Mutations at the interface between an antibody Fv and a ComEA family protein

The starting design was an antibody Fv modelled against a ComEA family DNA-binding protein from Nonomuraea, possibly a single domain of it.

Target sequence: MVAAAPAVLDLNTATPEQLEELPGVGEVLAARIAEFRTTHGGFRSVEQLREVSGIGDRKYAELKDKVRV

Starting design: VH: EVQLQQSGAELVKPGASVKLSCKASGYTFTDYAIYWVKQRPGQGPEWIGEILTRIGKKKFNEKFKSKATLTVDKSSSTAYIQLSSLTSEDSAVYYCSSRDTDSDEQFALEYWGQGTTLTVSS VL: DVVMTQTPKFLLVSAGDRVTITCKASQSVSKGLAWYQQKPGQSPKLLIYYVSNRHTGVPDRFTGSGYGTDFTFTISAVQAEDLAVYFCQQNLRQPLTFGGGTKLEIK

A model of the two together, with the target as the first chain:
């Protein structure tokens, strides 16, 4: 059985390195995602990615199906 | 051409409130976040906060959270900062700045308004 | 808060000189570091983002380098129009914080 590649990354447990594997997410954006998680007590929904500076409509559309809460 | 046009200089008394404006043109307003920055003479800038213009979500430097209120009017492409309970420590130049929300690791404050001078004097 | 310590605070140089300004962050900001120029009476202008990328229209005499906590900004051959205050700024951690600035004067 081939497990799907970790195609759906848990926003609340992913390491910065795992976040960097997401399309269009480099070191700084990955760190911003991690900081949002820390300061807000976790993500409550995938839509909250839009609240992270650097994630607008285009980037959100690209990421929303690759992550979960 | 991208422009952030800020409202004119203000002279106000201690204890009052003031609302400063920042009108954006030359780009789609909701594609950019608006940042507010305070700068006193001879000092480095201080980040007050930012507002995600599409959804209205705000982020604040804790130092300014009780001092500043950030709002936007999407129909006029204008962002506002209201400063309350003014003291002489609030005398400064206030800048608005904007950055594309879909920024490929740029994250820097790309566009700046001309600044609004606020003087709080008795 | 990430404290950005910028040195020197003041430089007086001749046209053509090489200028080096440093910023140290109190904790790692990775590549989340920008440099701004503020000429007298003007708002800040973005010069360098993501440590080393020049913003559109910025002359190539302006360069940046570094990573994590130690960052350097260089003007390879200073020109008269470079008279300004220069600020670093980290944009990885909230609150976003700026260095105290370096005032560059040309004799």
């Amino acid at each position: 059985m081939v497990a799907a590649a970790p195609a759906v990354l848990d926003l609340n447990t992913a390491t910065p390195e795992q976040l960097e594997e997401l399309p269009g997410v480099g070191e700084v954006l990955a760190a911003r995602i991690a900081e949002f998680r820390t300061t807000h007590g976790g993500f409550r929904s995938v839509e909250q990615l839009r609240e992270v500076s650097g994630i607008g409509d285009r980037k959100y559309a690209e990421l929303k199906d690759k992550v979960r809460v | 051409e991208v422009q952030l046009q800020q409202s004119g200089a203000e002279l106000v008394k201690p204890g009052a409130s003031v609302k400063l404006s920042c009108k954006a043109s030359g780009y789609t307003f909701t594609d950019y976040a608006i940042y507010w920055v305070k700068q006193r003479p001879g000092q480095g800038p201080e980040w007050i906060g930012e507002i995600l213009t599409r959804i209205g979500k705000k982020k604040f430097n804790e130092k300014f959270k009780s001092k500043a209120t950030l709002t936007v009017d999407k129909s006029s492409s204008t962002a506002y900062i209201q400063l309350s309970s003014l003291t002489s420590e609030d005398s400064a130049v206030y800048y608005c700045s904007s950055r594309d929300t879909d920024s490929d690791e740029q994250f820097a404050l790309e566009y700046w308004g001309q600044g609004t001078t606020l003087t709080v004097s008795s | 808060d990430v404290v950005m310590t910028q040195t020197p605070k003041f430089l007086l140089v001749s046209a053509g000189d090489r200028v080096t300004i440093t910023c140290k962050a109190s904790q790692s900001v990775s590549k989340g570091l920008a440099w701004y120029q503020q000429k007298p009476g003007q708002s800040p202008k973005l010069l360098i983002y993501y440590v080393s990328n020049r913003h559109t229209g910025v002359p190539d005499r302006f360069t940046g380098s570094g990573y994590g906590t130690d960052f350097t900004f260089t003007i390879s051959a200073v020109q008269a129009e470079d008279l300004a205050v220069y600020f670093c700024q980290q944009n990885l951690r909230q609150p976003l914080t700026f260095g105290g600035g370096t005032k560059l004067e040309i004799k």

All structures and effects on binding were computational predictions, not measurements. Heavy- and light-chain residues carry the prefixes H: and L:, and unprefixed residues belong to the target. Numbering is sequential along each chain.

CDR-H3 lay across two glycine-rich target loops. H:T101 and H:D102 hydrogen-bonded to the backbone from I55 to K59, H:E105 did so at G26 and L29, and H:F107 rested against V28, L29, R32 and G54. In CDR-H2, H:R54 and H:K57 formed salt bridges with D57 and E51, respectively. The light chain met the helix bearing E27, V28, A31 and R32. Each round mutated the parent sequence, meaning the best design up to that point.

Round 1. H:L52->I + H:D104->I was predicted to be deleterious. H:L52 had only grazed R50 and E51, whereas H:D104 had formed a salt bridge with K59, which isoleucine cannot do. That loss was a plausible cause, but the variant could not be placed reliably on the target, and it was discarded.

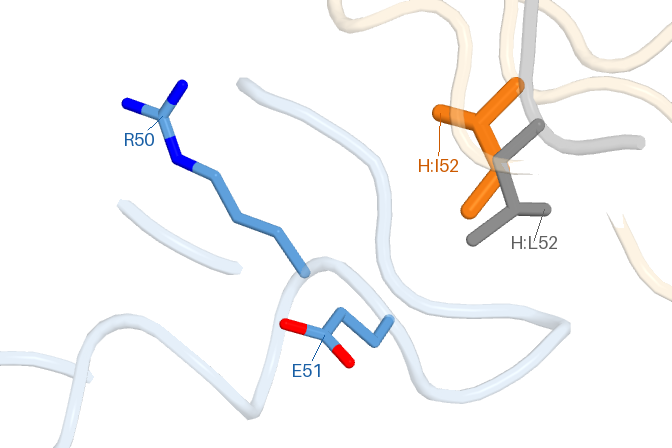
H:L52->I beside target R50 and E51, with the old side chain in gray, the new one in orange and target residues in blue. Each close-up shows one of several predicted models, with close polar atoms joined by dashes; the text counts only contacts that most of the models share.

Round 2. H:K57->R + H:D102->N was also predicted to be deleterious. In the parent sequence, H:K57 paired with E51 and H:D102 bonded to the backbone from G56 to K59. Asparagine lacks the negative charge that suits a run of backbone amides, although without a dependable model of the complex neither mutation could be singled out.

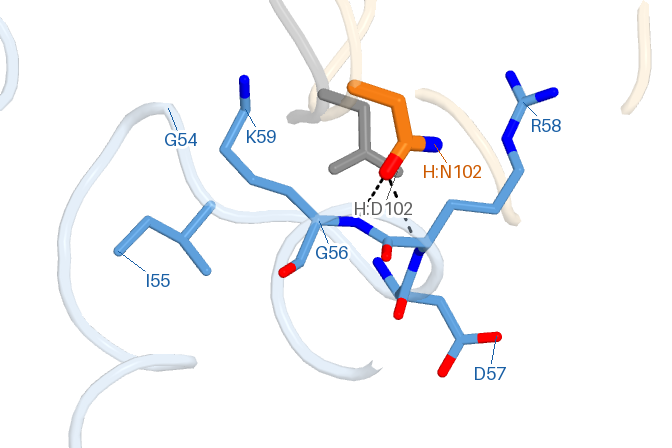
H:D102->N with target residues G54 to K59.

Round 3. The prediction for H:I55->S + H:D102->L + H:S103->V was deleterious. H:I55 and H:S103 had made only marginal contacts, so the likeliest cost was at H:D102, where a leucine side chain could offer no hydrogen bonds. The variant's orientation on the target was uncertain, and the parent sequence stood.

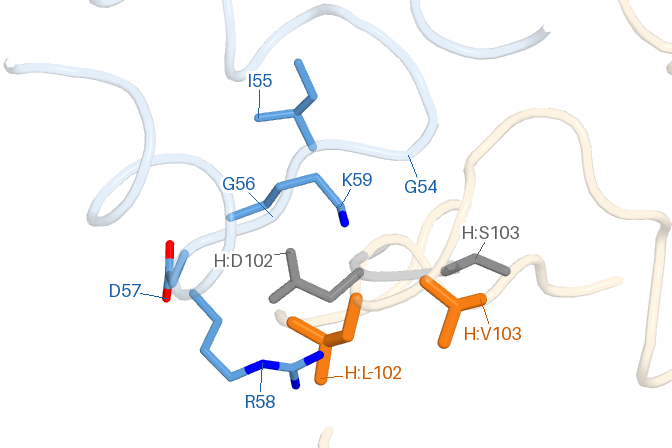
H:D102->L + H:S103->V overlaid on the parent's pose, with target G54 to K59.

Round 4. H:T101->Y + H:S103->L + H:E105->Y had a deleterious predicted effect. The mutations put bulky residues beside the G54 to G56 loop and removed the carboxylate that had bonded to the backbone of G26 and L29. Crowding or lost hydrogen bonds could have been responsible, but no trustworthy complex emerged to distinguish them.

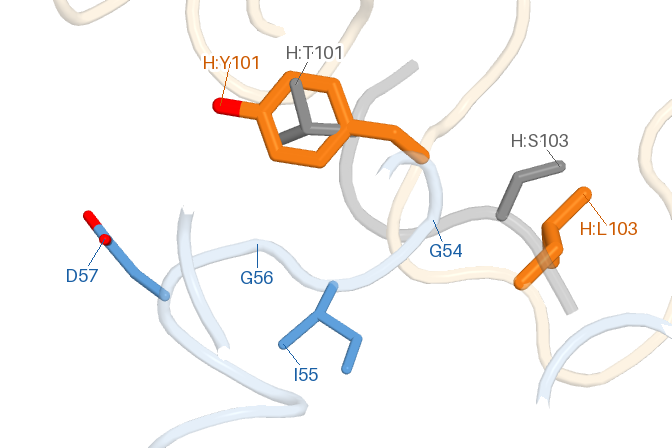
H:T101->Y + H:S103->L near target G54 to D57.

Round 5. H:I55->P + H:S103->I was predicted to be deleterious. H:I55 had merely brushed R50 and E51, and H:S103 had brushed G54 and K59, so the contacts did not explain the result. Proline and branched isoleucine may have altered the shapes of their loops. No binding mode was resolved, and the starting design remained the parent sequence.

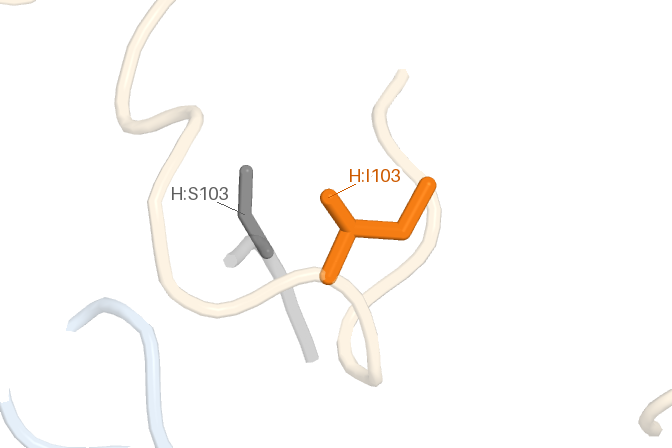
H:S103->I, with no target residue close enough to be drawn.

Round 6. H:T101->D + L:L92->Y was predicted to be strongly beneficial. H:T101 had paired backbone to backbone with I55 and G56, while H:D101 instead bonded to the backbone of G54. L:Y92 covered V28 and A31, as leucine had. Elsewhere, H:L52 settled against S53, H:R54 exchanged its D57 salt bridge for bonds to the backbone of R50 and I55, and H:K59 lost its bond to E51. These shifts suggested a reseating of the heavy chain, for which neither mutation alone could be credited. Both were carried forward.

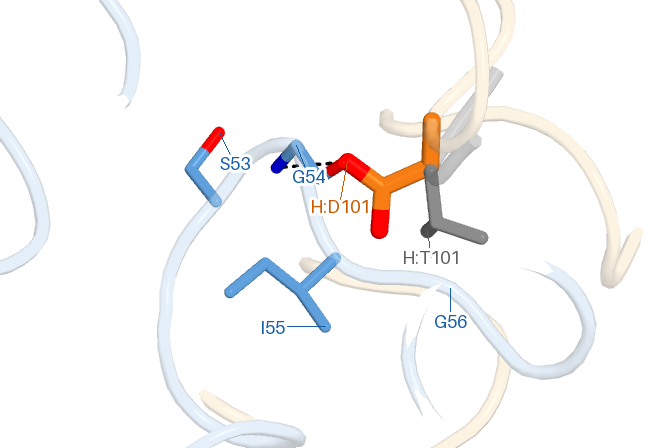
H:T101->D with target S53 to G56.

Round 7. A beneficial effect was predicted for H:L52->K + H:Q106->N. Where leucine had simply leaned on S53, H:K52 hydrogen-bonded to the backbone of R50, V52 and I55 and lay against E51. A lysine ammonium group can serve several carbonyl oxygens at once, which probably suited this loop. H:R54 gave up its backbone bonds and regained the D57 salt bridge, and H:I55 closed on R50. Neither H:Q106 nor H:N106 made a lasting contact, so lysine was the likelier contributor, though it was not tested alone. Both mutations entered the parent sequence.

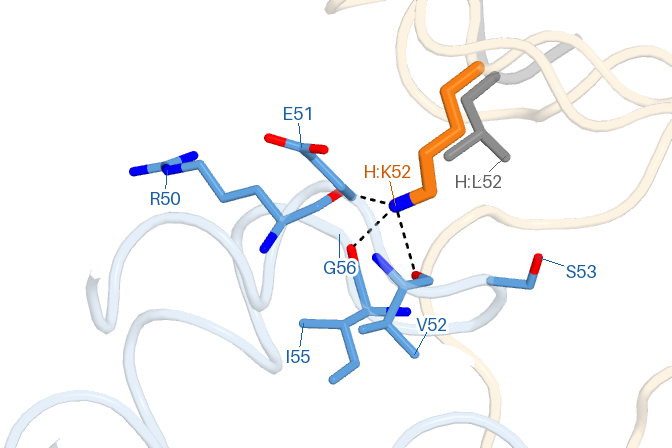
H:L52->K among target R50, E51, V52, S53, I55 and G56.

Round 8. H:T53->P + L:Y92->L was predicted to be strongly deleterious. L:L92 still covered V28 and A31 but lacked the bond that the L:Y92 backbone had made to R32. Neither H:T53 nor H:P53 steadily touched the target, yet nearby H:K52 lost its contact with E51 and H:K57 its bond to target H40. H:S103 also lost a bond to K59, and like charges drew together at H:D31 with D57 and H:R99 with R32. Proline may have distorted CDR-H2. The pair was dropped.

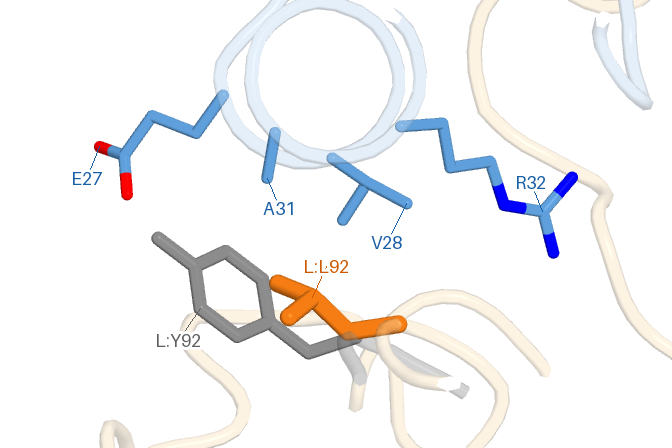
L:Y92->L beside target E27, V28, A31 and R32.

Round 9. For H:R99->V + H:D102->L + L:Y92->A, the prediction was strongly deleterious. H:R99 had been peripheral, but H:D102 had bonded to the backbone of G56, R58 and K59, and L:Y92 had covered V28 and A31. Leucine could not replace those bonds, and alanine offered little nonpolar surface. As with the earlier replacements of H:D102, no reliable complex was obtained.

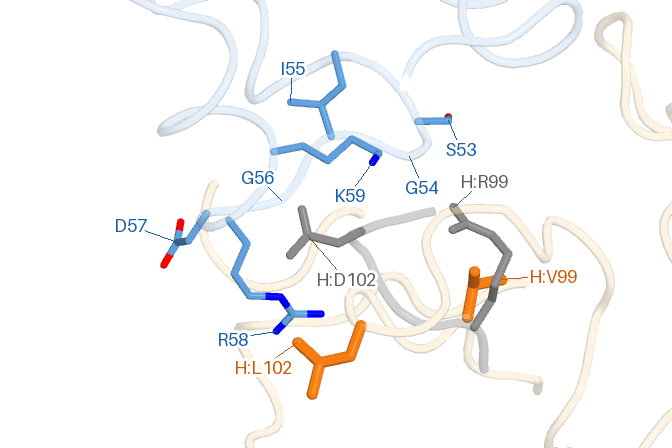
H:D102->L + H:R99->V overlaid on the parent's pose, with target S53 to K59.

Round 10. H:K52->P + H:R54->F + L:S30->T was likewise predicted to be strongly deleterious. It removed both the lysine that bonded to the target backbone and the arginine that paired with D57. Threonine could in principle have kept the hydrogen bond from L:S30 to E27, so the CDR-H2 changes seemed the larger cost. The variant's own contacts could not be established.

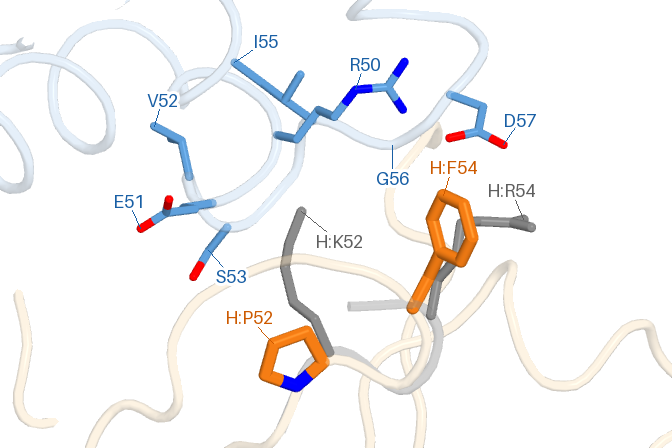
H:K52->P + H:R54->F overlaid on the parent's pose, with target R50 to S53 and I55 to D57.

Round 11. H:G56->D + L:Y92->L + L:P95->R was predicted to be beneficial. L:L92 retained the contacts with V28 and A31 and, this time, the bond from its backbone to R32. The other two positions made no persistent target contact before or after, while H:K52 lost its contact with E51 and H:K57 its bond to target H40. The contacts therefore did not account for the gain. The tolerance of leucine here suggested that H:T53->P had been the main liability in round 8. All three mutations were kept.

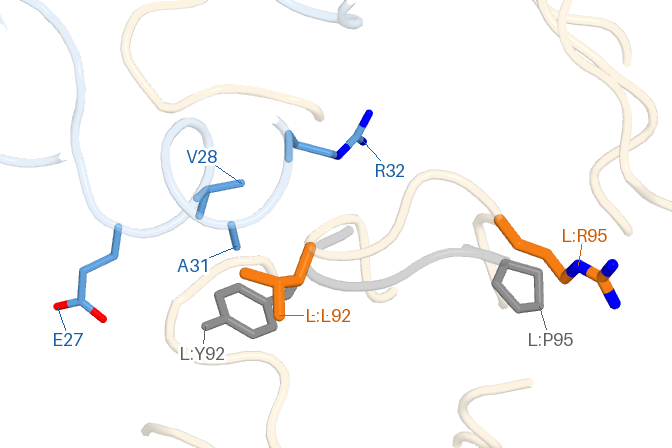
L:Y92->L + L:P95->R with target E27, V28, A31 and R32.

Round 12. H:F107->L + L:Q94->E was predicted to be neutral. Leucine kept the phenylalanine's contacts with V28 and R32 but not those with L29 and G54. L:E94 preserved a bond from its backbone to E35, lost the glutamine's bond to S53 and brought a negative charge near E35. New contacts from H:E105 to L29 and from H:K52 to R50 and E51 may have compensated. The parent sequence was retained.

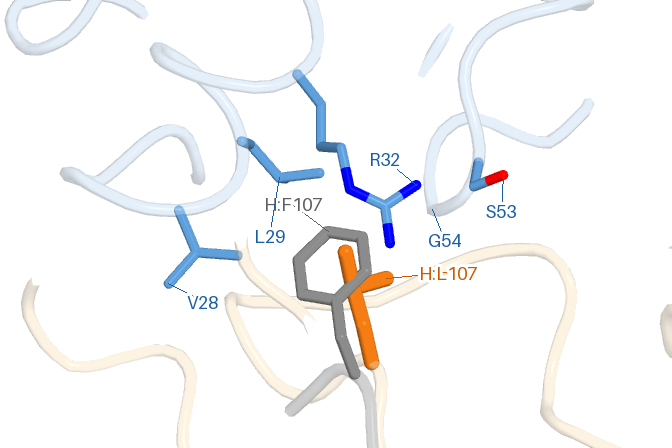
H:F107->L among target V28, L29, R32, S53 and G54.

Round 13. A strongly deleterious effect was predicted for H:F107->V + L:S30->K. Valine held none of the phenylalanine's contacts, presumably being too short to reach a patch that leucine still could. L:K30 lay against E27 without the serine's hydrogen bond, and formed no salt bridge despite the opposite charges. H:S103 also lost contacts with G54 and K59. Neither mutation was adopted.

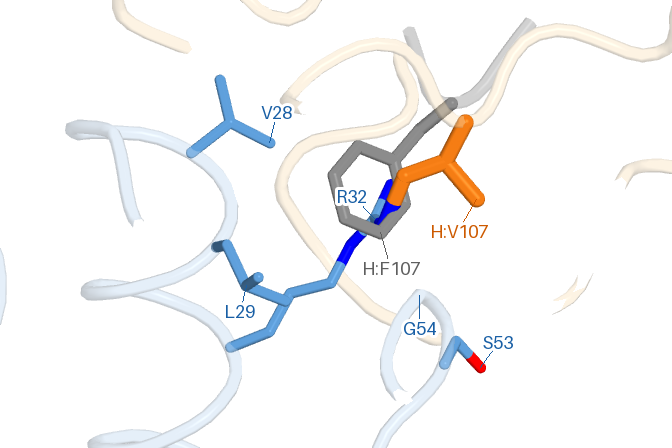
H:F107->V with target V28, L29, R32, S53 and G54.

Round 14. H:D101->T + H:E105->P was predicted to be strongly deleterious. By this stage H:D101 paired backbone to backbone with I55 and G56, and H:E105 bonded to the backbone from G26 to L29. A carboxylate suits the exposed amides at the start of a helix, a role proline cannot fill. Because threonine had been accommodated in the starting design, proline was the stronger suspect, although no credible binding geometry was available to check this.

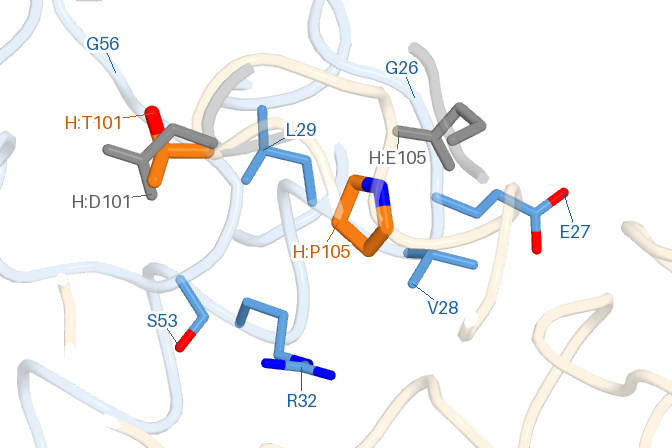
H:E105->P + H:D101->T overlaid on the parent's pose, with target G26 to L29, R32, S53 and G56.

Round 15. The predicted effect of H:I55->R + H:F107->Y was strongly deleterious. H:I55 had rested on R50 and E51, where arginine might be repelled by R50. Tyrosine added a hydroxyl that may not have fitted among V28, L29, R32 and G54. Both explanations remained tentative because the variant had no well-defined position on the target.

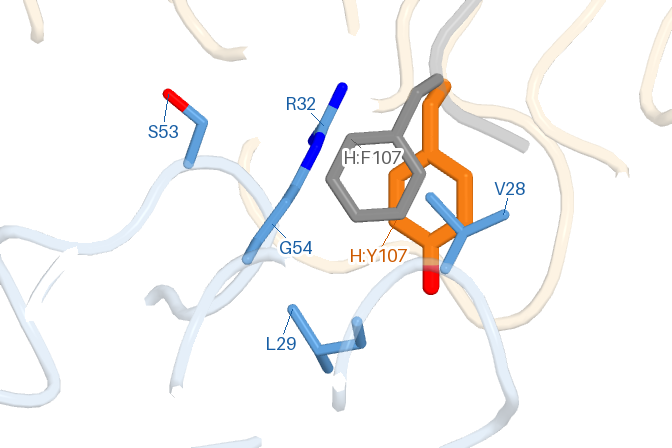
H:F107->Y near target V28, L29, R32, S53 and G54.

Round 16. H:R54->I + H:R99->F + H:E105->M was predicted to be strongly deleterious. H:I54 only skimmed R50 and D57, without the arginine's salt bridge, and H:M105 kept none of the glutamate's contacts from G26 to L29. H:F99 remained marginal, while H:D101 and H:S103 lost backbone pairing with G56 and G54, respectively. Nonpolar side chains apparently could not stand in for the charged anchors, and the parent sequence was unchanged.

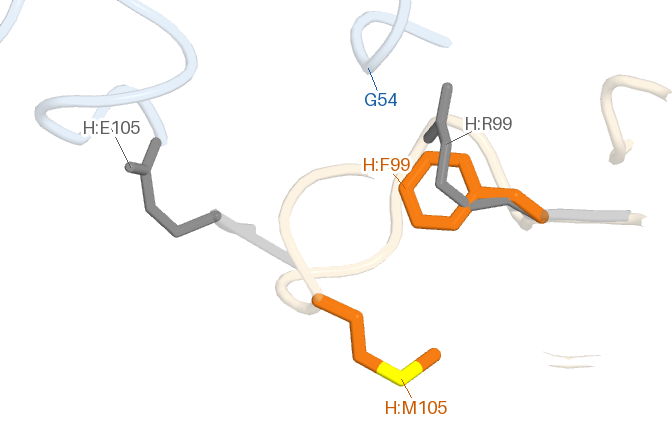
H:E105->M + H:R99->F near target G54, with the parent overlaid on the variant's pose.

The best design was that of round 11, which was predicted to bind far better than the start. It carried H:L52->K + H:G56->D + H:T101->D + H:Q106->N + L:P95->R, with L:L92 restored, and its interface was modelled with confidence.

Final design: VH: EVQLQQSGAELVKPGASVKLSCKASGYTFTDYAIYWVKQRPGQGPEWIGEIKTRIDKKKFNEKFKSKATLTVDKSSSTAYIQLSSLTSEDSAVYYCSSRDDDSDENFALEYWGQGTTLTVSS VL: DVVMTQTPKFLLVSAGDRVTITCKASQSVSKGLAWYQQKPGQSPKLLIYYVSNRHTGVPDRFTGSGYGTDFTFTISAVQAEDLAVYFCQQNLRQRLTFGGGTKLEIK

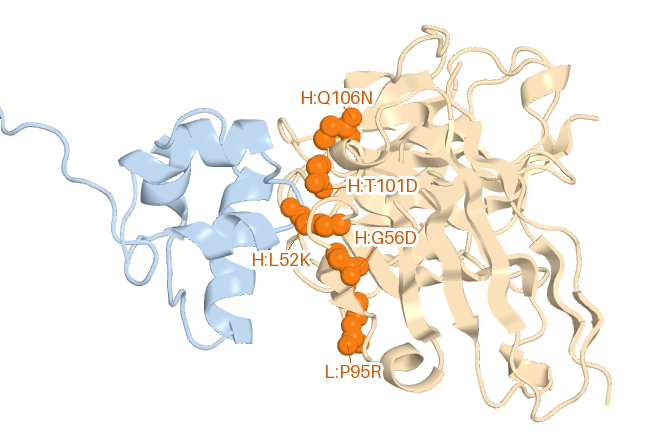
The final complex, with the target in pale blue, the binder in pale orange and side chains that differ from the start as orange spheres.

Overall, the predictions favored charged side chains that engaged the target's exposed backbone: carboxylates at H:D102 and H:E105 for the starts of two helices, and lysine at H:K52 for the backbone of R50, V52 and I55. The small polar residues H:D101 and H:S103 ran along the G54 to G56 loop. Salt bridges surrounded this core, from H:R54 to D57, H:K57 to E51 and H:D104 to R58 and K59, while L:S30 and L:Y67 hydrogen-bonded to E27. The patch around V28 favored phenylalanine or leucine at H:107 and leucine or tyrosine at L:92.

The predictions disfavored variants that removed the charged anchors, put proline in CDR-H2 or at H:105, made H:103 larger and nonpolar, or placed valine or tyrosine at H:107. Since every round combined mutations, these preferences for individual positions remained inferences.